Client: Which surface does my minibinder cover on this Bacillota glutaredoxin?

Target: MKKITAFYLTGCPYCANAKKALKDLIAENPEYGKVEIDWIEETQHPDLVAGHQYYYDPSMFDGFHKLYEAQPGESFEETKANVRRVLDYALKY

Starting binder: MDDMTADELITLLQTLLRVGARMLYTGEISDEEYLEIQELAMKIAEKIIEKLKEEGDEEWVEIAEESYEELKEDREKLLKRIESR

Predicted structure:
Amino acid sequence: MKKITAFYLTGCPYCANAKKALKDLIAENPEYGKVEIDWIEETQHPDLVAGHQYYYDPSMFDGFHKLYEAQPGESFEETKANVRRVLDYALKY
Amino acid sequence: MDDMTADELITLLQTLLRVGARMLYTGEISDEEYLEIQELAMKIAEKIIEKLKEEGDEEWVEIAEESYEELKEDREKLLKRIESR
Repeated sequence: MKKITAFYLTGCPYCANAKKALKDLIAENPEYGKVEIDWIEETQHPDLVAGHQYYYDPSMFDGFHKLYEAQPGESFEETKANVRRVLDYALKY
Repeated sequence: MDDMTADELITLLQTLLRVGARMLYTGEISDEEYLEIQELAMKIAEKIIEKLKEEGDEEWVEIAEESYEELKEDREKLLKRIESR
């Protein structure tokens, strides 16, 4: 099982949207709750962001391998599908 | 800013905070200067909420209002740190 690193910003609506999607997914399938997600707030840990290639928050990684990056205009359902894919990845490997 | 979409404003907000936090971390700006950046970010967040209300997107309004309160709390923490020096 892979540990996921998720970069976010306090005050970012896209980040709040993704966290809501995560809650919904865990409620639907408790196995998703087994995935360890290390949420890193960018403004508090710029040193940990270094080496990760992304522009939009939130962005989710396995090490330096980007699995998901939020895009402007994403619906909640699109975000939920993308977050589900990250969780499925983490459980598989 | 009146002709920017909510999504464009969210992108601006992210960029402003990221760049400002990087400059604070490297010592290029002071805590007081970063406080000014946070104040600008809050004004952008207020505009995001206005845009979402105009669009009638009640779910996104709620999300944006929660995010605004989080940002306000962060700014208050920095202000207290400055006052305690």

Consultant: Its first and third helices cover the target's stretch from Leu9 to Tyr14, with the first also reaching Glu42, Thr43, Tyr55 to Asp57, and Pro72. All structures and outcomes here are computed predictions, plausible but unmeasured.

Client: In the first step, binder Gln14 touches target Leu9, Cys12 and Asp57, and binder Ser67 touches Gly11 and Pro13. How do Gln14Arg and Ser67Arg change affinity?

Consultant: They probably lower it sharply, and no reliable binding arrangement emerges. Two long, charged side chains may crowd this surface.

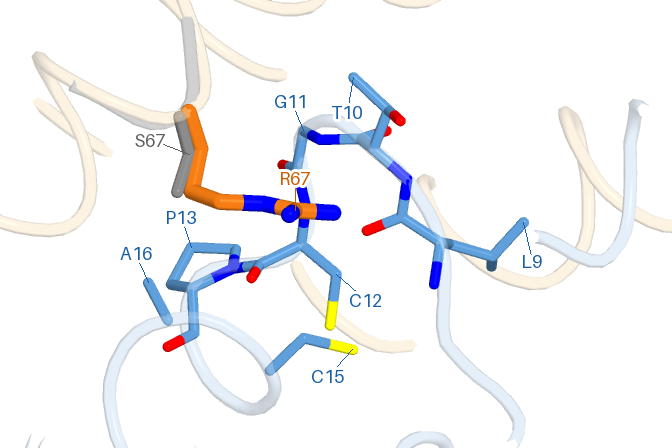
Ser67Arg near target Gly11 and Pro13, with the old side chain gray, the new orange and target residues blue. Only one of the repeated predictions is pictured each time, with dashes for its possible hydrogen bonds; the discussion ignores those that don't recur across predictions.

Client: Binder Arg18 forms salt bridges with target Glu42 and Asp57, while binder Trp60 covers Pro13, Tyr14 and Asn17. Do Gln14Gly, Arg18Asn and Trp60Leu enhance affinity?

Consultant: Yes, predicted affinity rises, making this the baseline. The binder shifts: Asn18 meets target Leu9 and Tyr56 and hydrogen-bonds to Asp57's backbone, Gly14 grazes the surface, and Leu60 has no steady contact. Glycine may let the helix settle closer, though no edit is isolated.

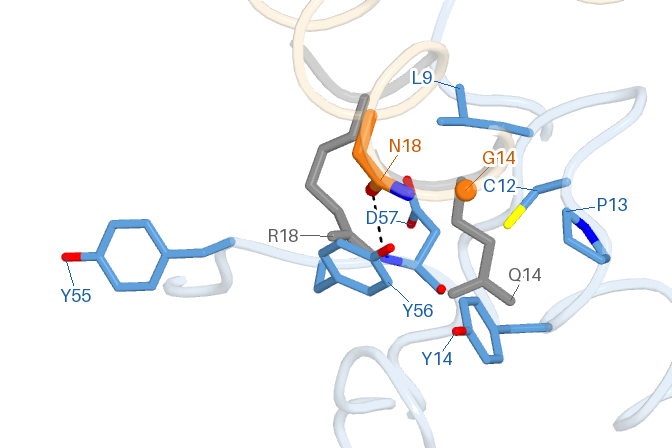
Arg18Asn and Gln14Gly near target Leu9, Tyr56 and Asp57.

Client: Binder Thr15 now hydrogen-bonds to target Tyr56, which Asn18 also touches. Evaluate Thr15Leu with Asn18Trp: better, worse or equivalent?

Consultant: A better predicted binder, and both edits join the baseline. Trp18 keeps the backbone bond and nestles against target Cys12, Tyr14, Tyr56, Asp57 and Pro72, while Leu15 only brushes Tyr56 and Pro72. The indole plausibly fills an aromatic hollow, though Leu15 may contribute.

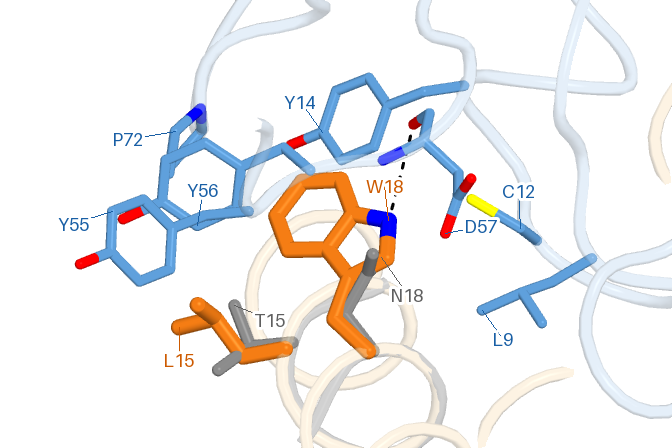
Asn18Trp and Thr15Leu near target Tyr14, Tyr56 and Pro72.

Client: Binder Leu24 rests on target Thr43, and binder Ser67 now skims Gly11, Cys12 and Ala16. What do Leu15Ser, Leu24Val and Ser67Arg do to affinity?

Consultant: They probably reduce it greatly, leaving no trustworthy complex. Arginine may not fit, and the smaller replacements may sacrifice nonpolar contact.

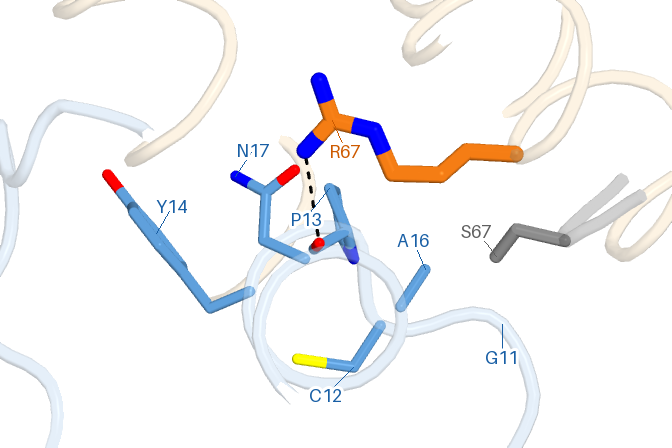
Ser67Arg beside target Gly11, Cys12 and Ala16.

Client: Binder Glu59 pairs with target Lys20 near Asp24, and binder Glu70 grazes Thr10. Do Glu59Gln, Ser67Arg and Glu70Arg improve on the baseline?

Consultant: No, modelled binding is far weaker, with no dependable placement. Ser67Arg is a recurring suspect, but always accompanied by other edits.

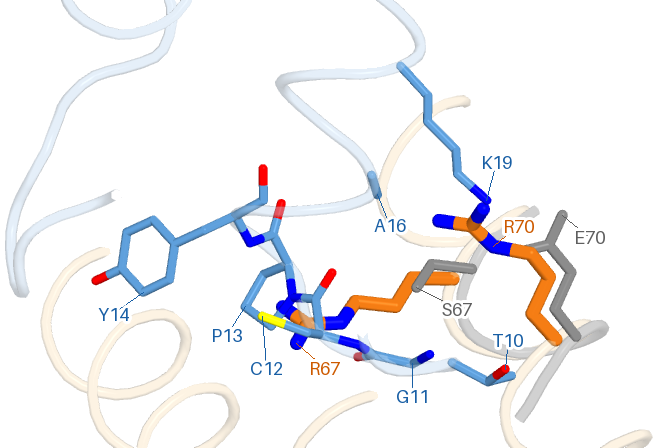
Ser67Arg and Glu70Arg near target Thr10, Gly11 and Ala16.

Client: Binder Trp18 sits among target Tyr14, Tyr56 and Pro72. Is Trp18Arg alone better, worse or equivalent?

Consultant: Far worse in prediction, without a convincing docked structure. Arginine forms salt bridges in the starting design, but here it apparently cannot replace the broad, rigid ring.

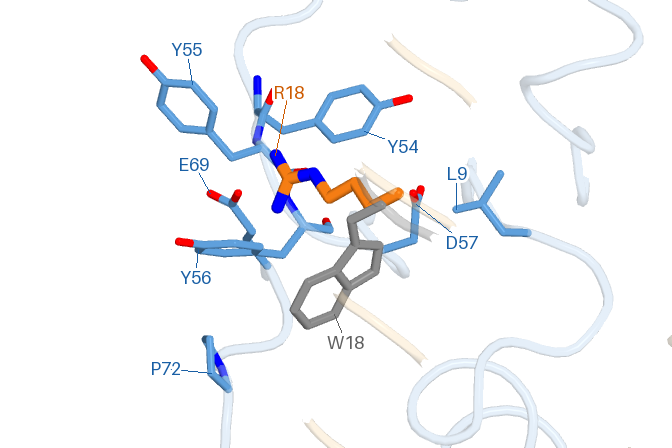
Trp18Arg near target Tyr56, Asp57 and Pro72.

Client: Binder Leu13 lies against target Pro13. How does Leu13Trp change affinity?

Consultant: It probably lowers it sharply. Trp13 keeps that contact and hydrogen-bonds to target Gly11's backbone, but binder Leu17 loses Cys12 and binder Leu24 loses Thr43. The bulk seems to disturb packing further along the helix.

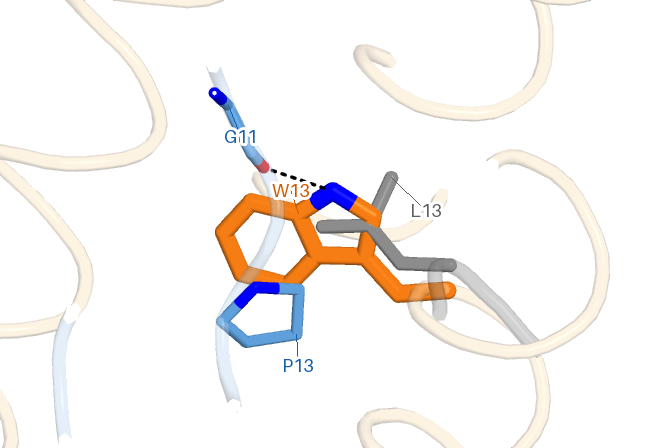
Leu13Trp beside target Gly11 and Pro13.

Client: Binder Arg22 hydrogen-bonds to target Tyr54's backbone, and binder Ile63 contacts Ala16, Lys20 and Phe76. Do Trp18Arg, Arg22Ile and Ile63Thr enhance binding?

Consultant: No, expected binding is greatly diminished, and the binder's position is uncertain. Trp18Arg could suffice, so this step says little about the others.

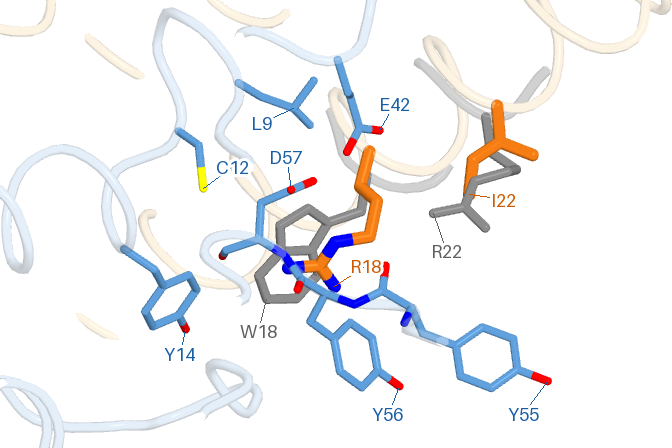
Trp18Arg and Arg22Ile near target Glu42, Tyr56 and Asp57.

Client: Binder Leu17 covers target Gly11 and Cys12, while binder Leu15 hardly reaches Tyr56 and Pro72. How do you rate Leu15Tyr with Leu17Asn?

Consultant: A worse predicted binder. Tyr15 meets target Pro72, and Asn17 touches Cys12 and bonds to Gly11's backbone, but binder Trp18 loses Cys12. The hydrogen bond may not repay the loss of nonpolar packing.

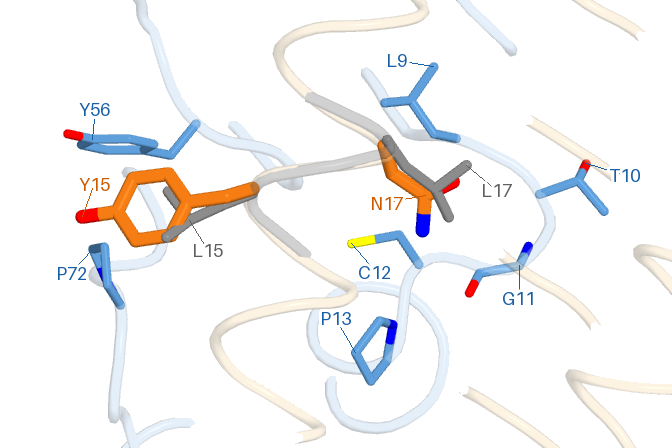
Leu17Asn and Leu15Tyr near target Gly11, Cys12 and Pro72.

Client: Binder Leu60 has no lasting contact, and Glu70 only skims target Thr10. How do Trp18Arg, Leu60Trp and Glu70Val affect affinity?

Consultant: It probably falls steeply, with no credible bound arrangement. Restoring binder Trp60 in this combination apparently cannot make up for losing Trp18.

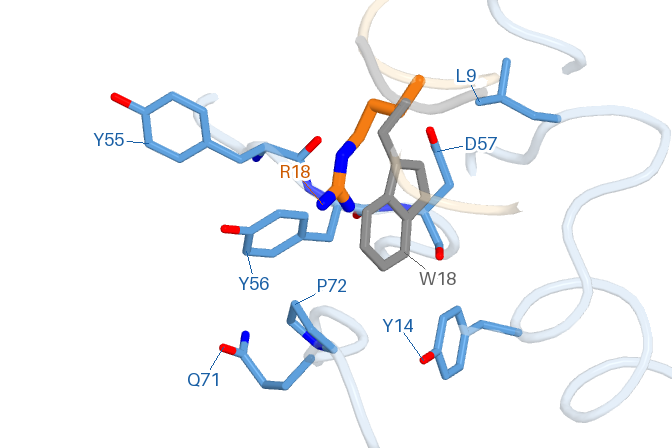
Trp18Arg near target Tyr14, Tyr56 and Pro72.

Client: Binder Ile10 leans on target Pro13 and Tyr14. Does Ile10Trp, with Ser67Ala and Glu70Arg at those lightly touching positions, beat the baseline?

Consultant: No, computed binding is much weaker, and the contacts cannot be trusted. Tryptophan may be too large there, although the other edits could share the blame.

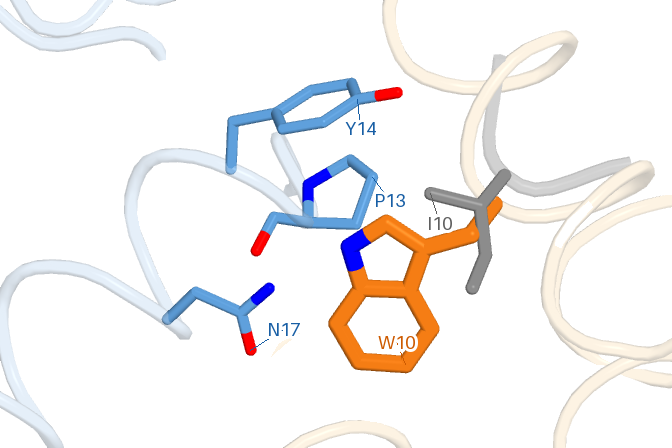
Ile10Trp beside target Pro13, Tyr14 and Asn17.

Client: Binder Leu17 touches target Gly11 and Cys12, Arg22 bonds to target Tyr54, and Tyr25 meets target Glu42 and Pro46. Evaluate Leu17Ile, Arg22Met and Tyr25Phe.

Consultant: A far worse binder, by prediction. Ile17 trades target Gly11 for Leu9, Met22 finds no steady partner, and Phe25 retains only target Pro46. Several modest losses may add up.

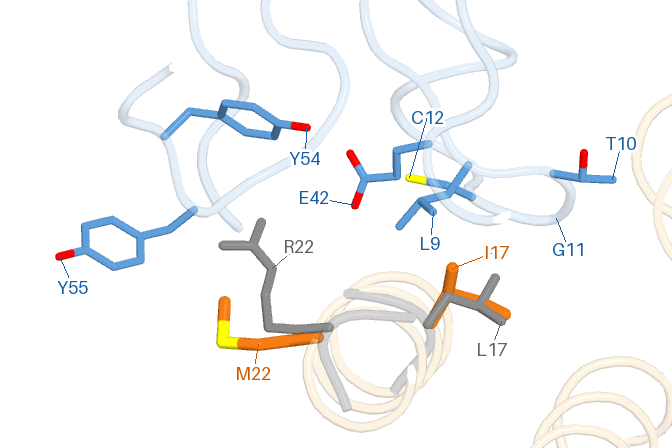
Leu17Ile and Arg22Met near target Leu9, Cys12 and Tyr54.

Client: Binder Thr11 hydrogen-bonds to target Tyr14, Leu13 touches target Pro13, and Ile63 meets target Ala16, Lys20 and Phe76. How do Thr11Ala, Leu13Phe and Ile63Arg change affinity?

Consultant: They probably lower it greatly. The binder shifts, Ala11 loses contact, Phe13 moves to target Leu9 and Gly11, and Arg63 lies on target Ala16 and Asn17. Binder Asp7 gains hydrogen bonds, but Leu17 and Trp18 both leave target Cys12, which likely matters more.

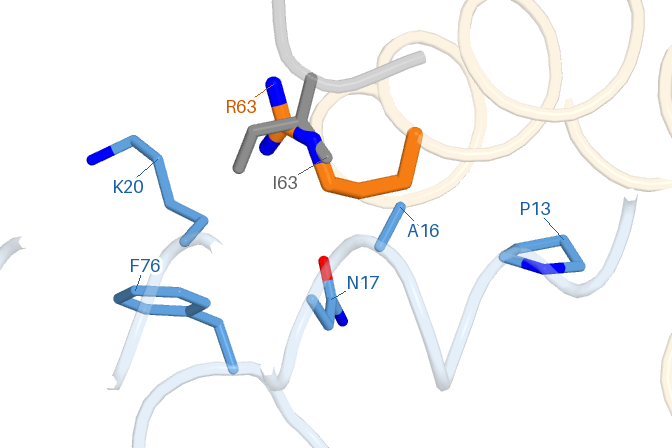
Ile63Arg near target Ala16, Asn17, Lys20 and Phe76.

Client: Binder Ser67 only skims target Gly11, Cys12 and Ala16. Does Ser67Ala alone enhance affinity?

Consultant: No, predicted affinity is diminished. Ala67 still grazes target Gly11 and Ala16, so the contacts hardly explain the drop.

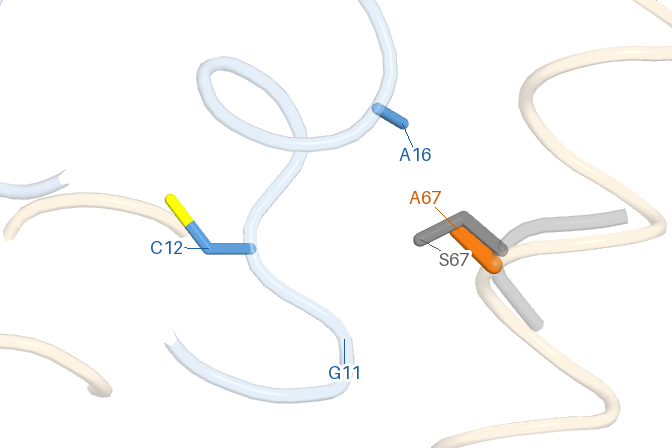
Ser67Ala beside target Gly11, Cys12 and Ala16.

Client: Binder Glu59 forms a salt bridge with target Lys20 but sits near the negative Asp24. Is Glu59Lys better, worse or equivalent?

Consultant: Better in prediction, so it enters the baseline. Lys59 pairs with target Asp24 and lies along Lys20 and Phe76. Reversing the charge likely turns repulsion from Asp24 into attraction, while lysine's hydrocarbon stem adds packing.

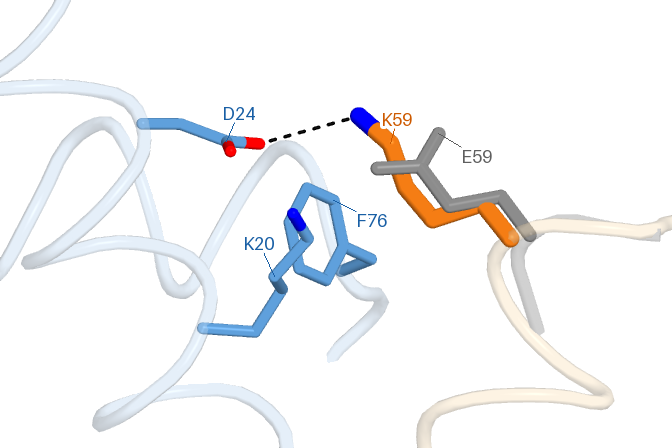
Glu59Lys near target Lys20, Asp24 and Phe76.

Client: With binder Leu13 on target Pro13 and binder Trp18 against the target's tyrosines, what do Leu13Trp and Trp18Arg do to affinity?

Consultant: They probably cut it severely, and no reliable complex appears. Each is unfavorable alone, and neither seems to rescue the other.

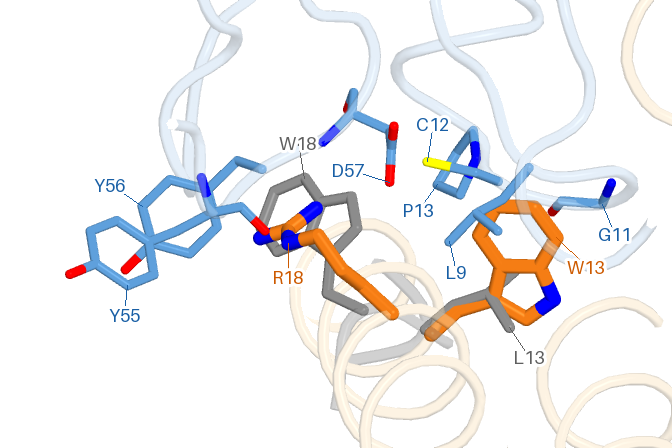
Trp18Arg and Leu13Trp near target Pro13, Tyr56 and Asp57.

Client: Binder Gly14, next to Leu13, lightly touches target Pro13 and Tyr14. Do Leu13Trp and Gly14Gln enhance affinity?

Consultant: No, expected affinity is far lower, with the placement unresolved. Glutamine may add crowding, but Leu13Trp could account for the loss by itself.

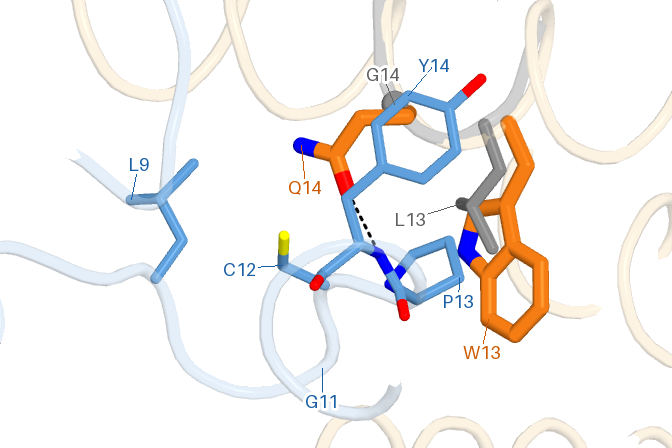
Gly14Gln and Leu13Trp near target Cys12, Pro13 and Tyr14.

Client: Which design comes out best?

Consultant: The baseline carrying Gln14Gly, Thr15Leu, Arg18Trp, Glu59Lys and Trp60Leu. It is predicted to bind far better than the starting design, with a confidently modelled interface.

Final binder: MDDMTADELITLLGLLLWVGARMLYTGEISDEEYLEIQELAMKIAEKIIEKLKEEGDEKLVEIAEESYEELKEDREKLLKRIESR

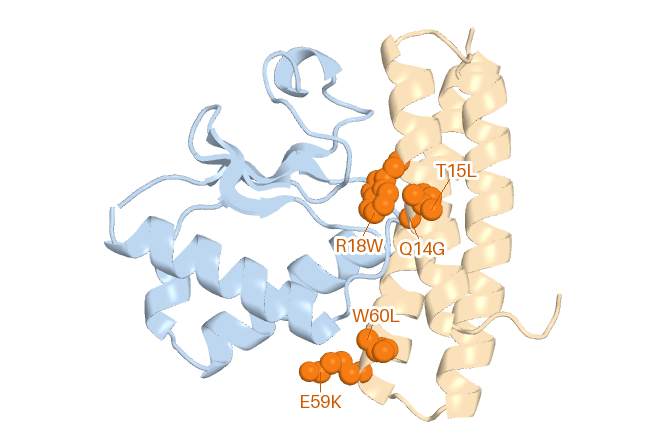
The final complex, with the target pale blue, the binder pale orange and side chains that differ from the start as orange spheres.

Client: What does this target want from a binder?

Consultant: The predictions favor tryptophan at binder position 18, packed among target Cys12, Tyr14, Tyr56 and Pro72 and hydrogen-bonded to Asp57's backbone. Nearby they favor medium aliphatic side chains, Ile10, Leu13 and Leu17, over target Gly11 to Tyr14. Binder Thr11 supplies a hydrogen bond, and tiny Gly14 probably leaves room. Binder Ala21, Leu24 and Tyr25 extend the contact to target Leu9, Thr43, Glu42 and Pro46.

On the third helix, they favor lysine at 59, opposite target Asp24, and serine over alanine at 67. Binder Ile63 provides nonpolar packing against target Ala16 and Phe76, while binder Leu71 and Asp74 cover Gly11 and Thr10.

The clearest things to avoid are arginine in place of Trp18 and tryptophan at 13. Less certainly, because those edits come in combinations, the predictions disfavor arginine at 67, bulk at 10 and a polar residue at 17. They also suggest that an extra hydrogen bond is a poor trade when it loosens packing around target Cys12.